# Designing a minibinder for RNA-binding protein 26

A tyrosine on a helix, with leucines, a valine and a phenylalanine nearby and charged residues around them, marks this site on isoform 6 of RNA-binding protein 26. The binder is a helical miniprotein of 71 residues. All structures and binding effects described here are computed, and none has been measured.

Target sequence: MVSKMIIENFEALKSWLSKTLEPICDADPSALAKYVLALVKKDKSEKELKALCIDQLDVFLQKETQIFVEKLFDAVNTKSYLPPPEQPSSGSLKVEFFPHQEKDIKKEEVTICVNTLQVI

Starting binder: SRERRERRKRIMERTMKYLERIPDRKISEDQVYFVIAAYKMFKEEGYERALRLIRRIYDNNREKFEEILNN

Predicted complex (target, then binder):
């Protein structure tokens, strides 16, 4: 009855959010992207999540809120926030290298205000 | 421009009201991100009252902030 939004890759969505938010908000785009991600992870229907996002992001995005939220949900539903699966596959993939995606990749997050808050 | 300054003033006031409603303890993950996102805006404006409130929220929830920020 109620449709639920499906997010396949939270890191890809976070990156997409950060890039999309940067030109339209005065808040820290990386932190705001994480805020949005936390909102859409809530266990609610797509309609409820859209309404929640519009209500909660108004303080940061003002006039741009509606357009951004529509863009966000469209990106999720069409999966356009995901990177291409692989280059235009030119055929079968070689087996020579199936990197165990072991997560050698660290993060790189927001270092942040925390240091500033502690000192001054 | 005058319109831009009034817009930012309204944003600051709305954000400050939201910050005042955030509990000093047991804040949620989304509230941590909200506080971090808002910090930049208040810092750039030199909004000392908001910065003091944010410091208090941080100090009362230090482990939560550090856990989230280290990730």
């Amino acid at each position: 009855m109620v449709s639920k939004m499906i997010i396949e890759n939270f890191e890809a969505l976070k990156s997409w959010l950060s890039k999309t938010l940067e030109p339209i908000c005065d808040a820290d785009p990386s932190a705001l992207a994480k805020y949005v991600l936390a909102l859409v992870k809530k266990d609610k229907s797509e309609k409820e999540l859209k309404a929640l996002c519009i209500d909660q992001l108004d303080v940061f995005l003002q006039k741009e809120t509606q357009i951004f939220v529509e863009k966000l949900f469209d990106a999720v539903n069409t999966k356009s926030y995901l990177p291409p699966p692989e280059q235009p596959s030119s055929g079968s993939l070689k087996v020579e290298f199936f990197p165990h995606q072991e997560k050698d990749i660290k993060k790189e997050e927001v270092t942040i205000c925390v240091n500033t808050l502690q000192v001054i | 421009s005058r319109e831009r300054r009034e817009r930012r003033k309204r944003i600051m006031e709305r954000t400050m009201k939201y910050l005042e409603r955030i509990p000093d303890r047991k804040i949620s993950e989304d509230q941590v991100y909200f506080v971090i996102a808002a910090y930049k805006m208040f810092k750039e404006e030199g909004y000392e009252r908001a910065l003091r409130l944010i410091r208090r929220i941080y100090d009362n929830n230090r482990e939560k902030f550090e856990e989230i920020l280290n990730n």

Each variant makes one change to the baseline, the best design so far, and is compared with it. Residues belong to the binder unless marked as the target's.

1. F34, on the binder's second helix, rests against target Y35, V59 and F60. Is F34L predicted to weaken or strengthen the grip on the target? It weakens it, and the baseline stays. The variant cannot be placed reliably, so its contacts are unknown. Leucine is smaller and lacks a flat ring, and probably fills this partly aromatic surface less well.

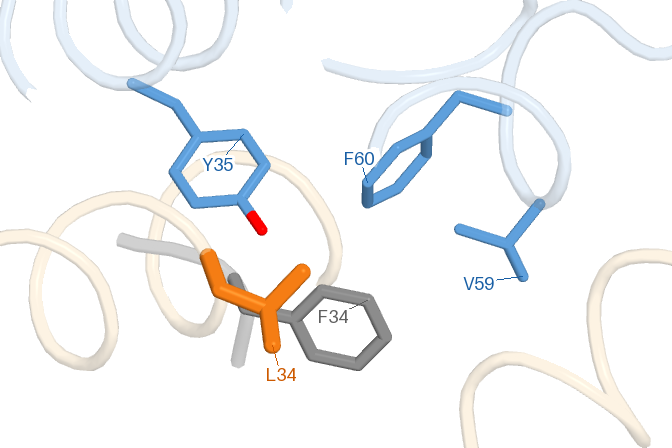
F34L beside target Y35, V59 and F60, with the old side chain gray, the new one orange and the target's residues blue. In every panel, a dashed line is a polar contact in that particular model; the text follows the consensus of the predictions, so the two can differ.

2. L69, on the third helix, contacts target V114. Does L69I reduce the predicted hold? No, the hold is about the same, and the change is not kept. I69 touches target V110 as well as V114, and I36 also reaches V110. Either hydrophobic isomer seems adequate here, and the added contacts bring no clear benefit.

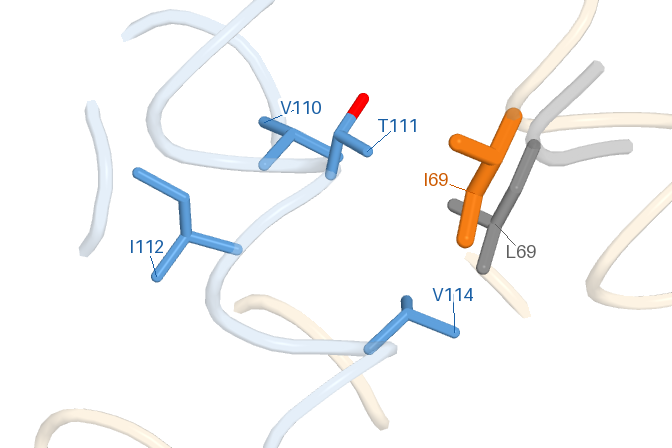
L69I with target V110, T111, I112 and V114.

3. I36, on the second helix, lies against target A31 and C113. Would you class I36V as affinity-enhancing, affinity-reducing or neutral in the prediction? Neutral, so isoleucine stays. The shorter valine keeps target A31 but lets go of C113, while M41 loses target A27. Those contacts apparently contribute little.

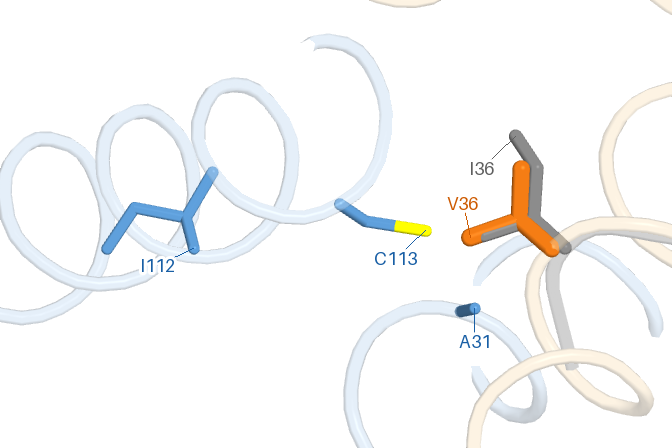
I36V with target A31, I112 and C113.

4. E66, on the third helix, only grazes target Q118. How does E66D look for predicted binding? Unremarkable, with binding essentially unchanged and the baseline retained. D66 has no lasting contact with the target. Elsewhere, K40 gains a salt bridge to target D28, while a few contacts lapse, including A37's backbone hydrogen bond to that residue. Shortening so peripheral an acid probably gives up very little.

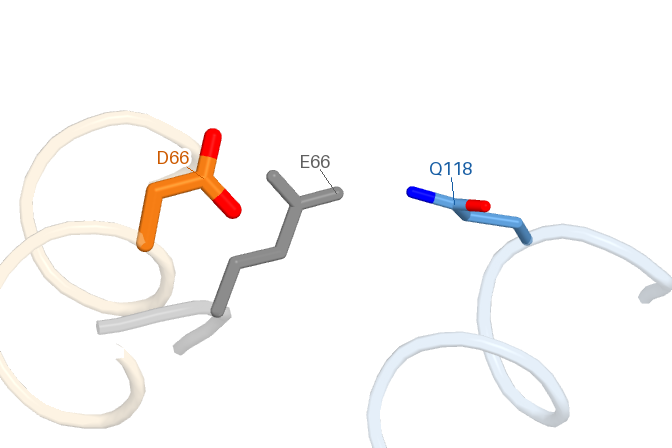
E66D near target Q118.

5. Y58, on the third helix, leans on target L117 and Q118 and hydrogen-bonds to the latter. Does Y58S make the binder bind better in the model? No, binding stays about the same, and the change is set aside. Serine merely brushes target L117, and I36 and A37 shed some contacts too. That a whole ring can go suggests that this end of the target supplies little of the grip.

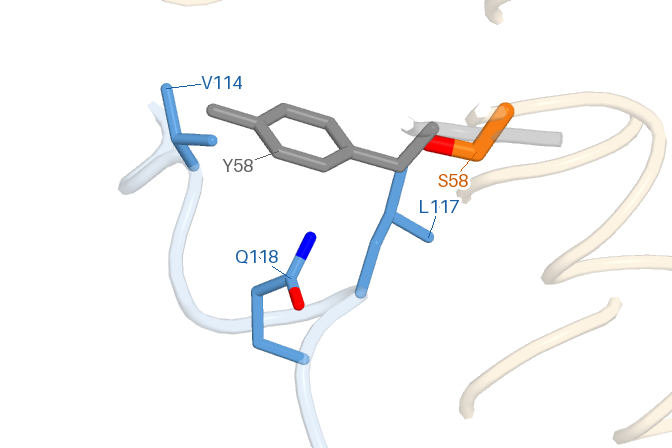
Y58S with target V114, L117 and Q118.

6. R14, on the first helix, forms a salt bridge with target D58. Is R14I likely to gain or lose affinity? It is predicted to lose affinity, so arginine remains. No trustworthy bound arrangement emerges for this variant. Isoleucine has neither the reach nor the positive charge to pair with an aspartate, which makes the missing salt bridge the likely cause.

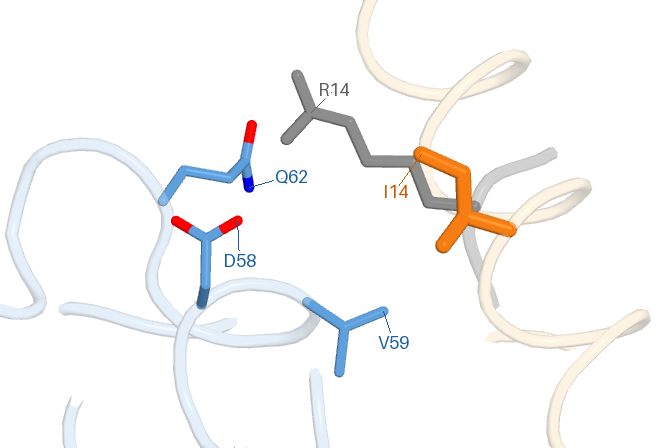
R14I with target D58, V59 and Q62.

7. R8, also on the first helix, lies along target D26 and forms a salt bridge with it. Does R8K weaken or strengthen the modelled grip? Neither, the grip is essentially unchanged, and the baseline stands. Lysine keeps the charge but only skims target D26, and Y39 loses target C113. This particular salt bridge seems dispensable.

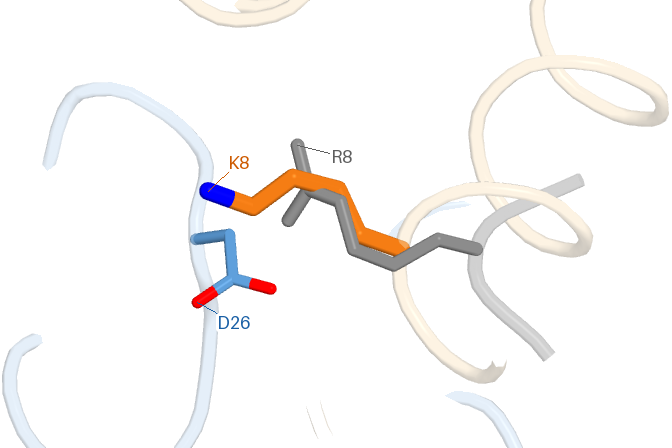
R8K beside target D26.

8. Y18, on the first helix, makes only glancing contact with target Y35 and Q56. Is Y18F expected to reduce how well the binder holds on? No, the hold is largely unaffected, and the change is dropped. F18 settles against target Q56 and V59, while A37 loses its backbone hydrogen bond and Y39 its contact with target C113. The tyrosine's hydroxyl appears to add little, and so does closer packing of the ring.

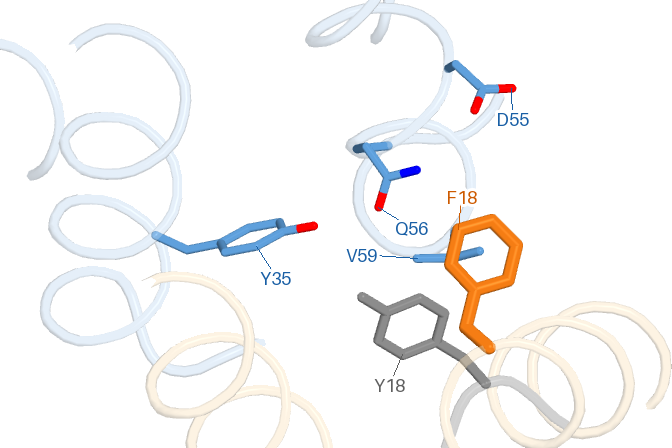
Y18F with target Y35, D55, Q56 and V59.

9. Y58 meets target L117 and Q118 and makes a hydrogen bond to Q118. Is Y58F predicted to be affinity-enhancing, affinity-reducing or neutral? Neutral, and tyrosine stays. The ring keeps both neighbors without the hydrogen bond. The binder also shifts on the target, and A37 loses its contacts with target D28, A31 and L32. Taken with Y58S, this suggests that neither hydroxyl nor ring is essential.

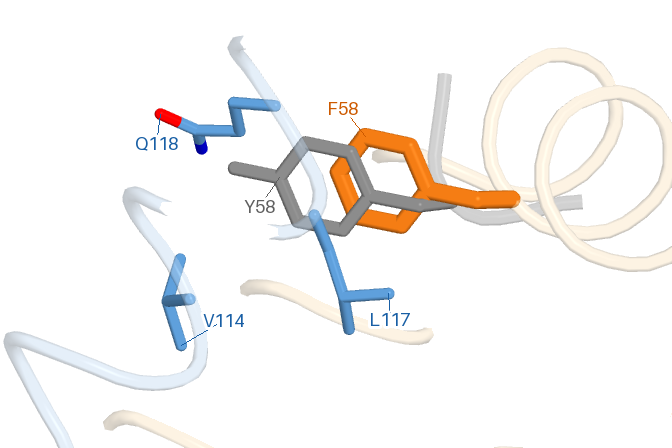
Y58F with target V114, L117 and Q118.

10. I36 sits against target A31 and C113. How does I36L look for computed binding? Very promising: binding improves greatly, and this variant becomes the baseline. L36 makes only light contact with target D28, A31 and I112. R14 now lies against target D58, while A37 loses target F60 and M41 loses target A27. These contacts do not explain so large a gain. Unlike isoleucine and valine, leucine does not branch next to the backbone, so it may suit the helix better or let it seat more comfortably.

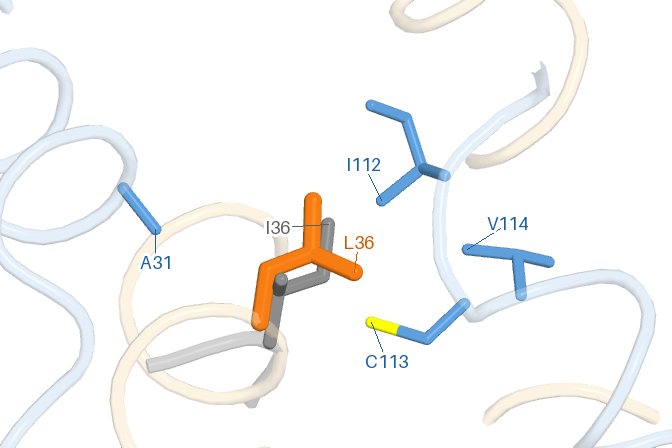
I36L with target A31, I112, C113 and V114.

11. Y18 still only brushes target Y35 and Q56. Does Y18R make the binder bind better in the prediction? Yes, binding goes up, and R18 joins L36 in the baseline. Arginine hydrogen-bonds to target Y35 and to both the side chain and backbone of target Q56. R14 gains a hydrogen bond to target Q62 but lies less closely on target D58, and F34 loses target V59. A long, flexible hydrogen-bond donor probably reaches polar groups that neither aromatic residue engages well.

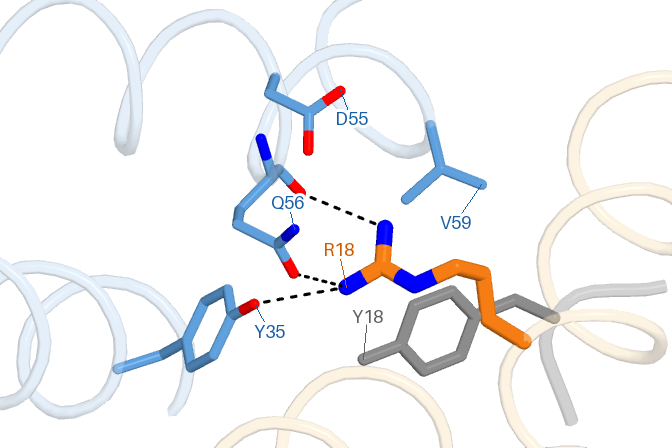
Y18R with target Y35, D55, Q56 and V59.

12. A37, on the second helix, touches target A31 and L32 and makes a backbone hydrogen bond with target D28. Is A37V likely to gain or lose affinity? It is predicted to gain a great deal, and V37 enters the baseline. Valine keeps target A31 and L32 and reaches F60, though the backbone bond is gone. D30 now meets target A38 and L39, R10 replaces R14 in bonding to target Q62, and R8 leaves target D26. The two extra methyl groups probably fill a hydrophobic hollow that alanine leaves partly empty.

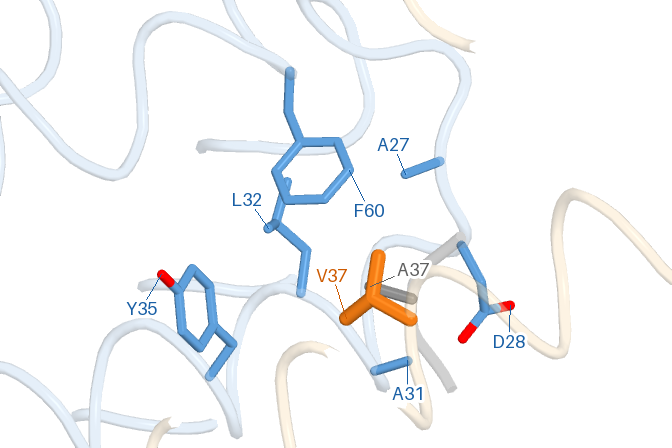
A37V with target A27, D28, A31, L32, Y35 and F60.

13. Y33, on the second helix, rests on target K34, Y35 and A38. Does Y33F weaken or strengthen the predicted grip? Neither, it is much the same, so the baseline stands. Phenylalanine keeps all of these neighbors, which suggests that the ring provides the contact and the hydroxyl is optional.

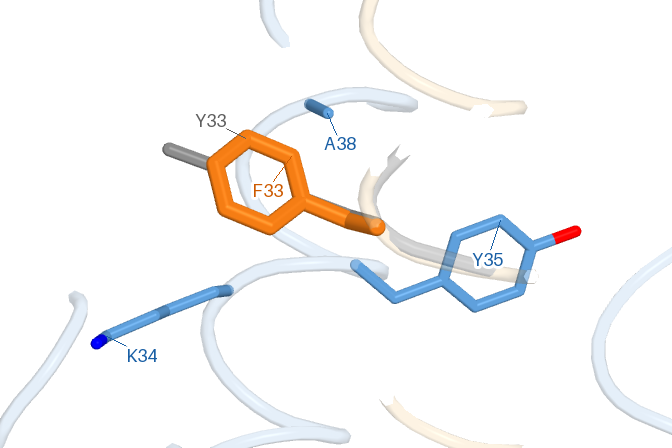
Y33F with target K34, Y35 and A38, the old binder overlaid on the new pose.

14. E20, on the first helix, has no persistent contact with the target. Does E20A reduce the modelled hold? No, the hold is about equal, and the change is not adopted. Alanine also stays clear of the target. R55 picks up target L117 and R10 loses its bond to target Q62, but the charge at position 20 seems to matter little.

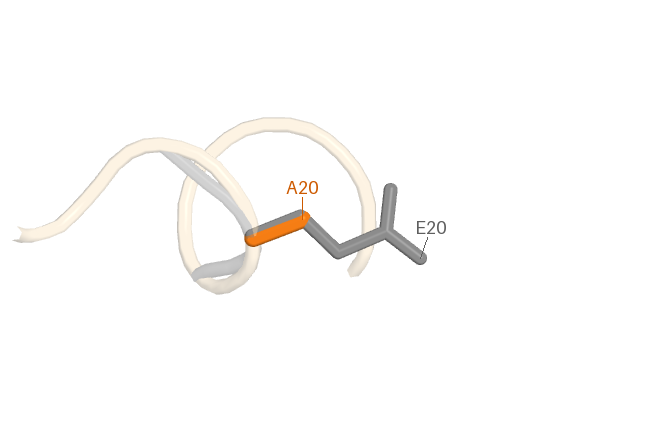
E20A, with the old binder overlaid on the new pose and no target residue close enough to draw.

15. N71, the binder's last residue, lies outside the helices and does not engage the target steadily. Would you class N71Q as enhancing, reducing or neutral for predicted affinity? Neutral, and asparagine stays. Glutamine finds no partner either, as might be expected when an amide at a free end is merely lengthened.

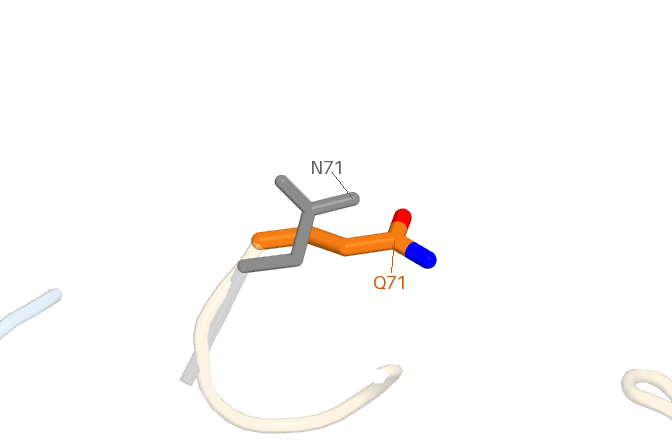
N71Q, with the old binder overlaid on the new pose and no target residue near enough to show.

16. R18 hydrogen-bonds to target Y35 and to the side chain and backbone of target Q56. How does R18K look for predicted binding? Unremarkable, with binding much as before, so arginine is retained. Lysine keeps its bonds to target Q56 and touches target V59, but loses the bond to Y35. Elsewhere, K40 pairs with target E109, L69 meets target V110, and R10 lets go of target Q62. Bonding to Q56, which both basic residues achieve, is probably what counts.

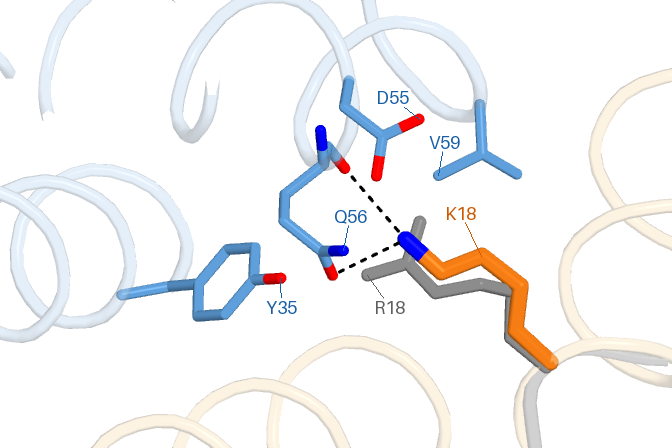
R18K with target Y35, D55, Q56 and V59.

The best design overall is variant 12, which carries I36L, Y18R and A37V. It is predicted to bind far better than the starting binder, and its interface is modelled with confidence.

Final binder: SRERRERRKRIMERTMKRLERIPDRKISEDQVYFVLVAYKMFKEEGYERALRLIRRIYDNNREKFEEILNN

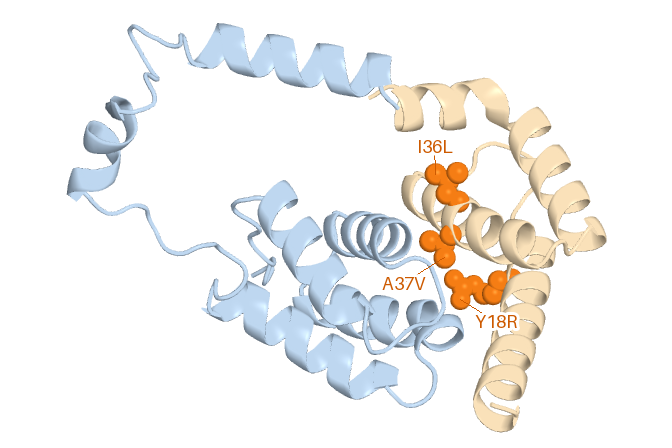
The final complex, with the target pale blue, the binder pale orange and the side chains that differ from the start shown as orange spheres.

The predictions favor a hydrophobic center on the binder's second helix: phenylalanine at 34 against target Y35 and F60, and valine at 37 against target A31, L32 and F60. Either tyrosine or phenylalanine serves at 33. Leucine is preferred at 36, although it makes little direct contact.

Around this center, the predictions favor long basic side chains on the first helix, with arginine at 14 for target D58 and arginine or lysine at 18 for target Q56. The final model also pairs R7 with target D26, D30 with target K42 and K40 with target D28, and places R10 and I11 at target Q62, but no variant tests these positions.

The changes to avoid, by these predictions, are trading the ring at 34 for leucine and the arginine at 14 for isoleucine. Alanine at 37, isoleucine or valine at 36 and an aromatic residue at 18 appear to leave affinity unclaimed. The changes tried at 8 and 20, along the third helix and at the binder's end make little predicted difference.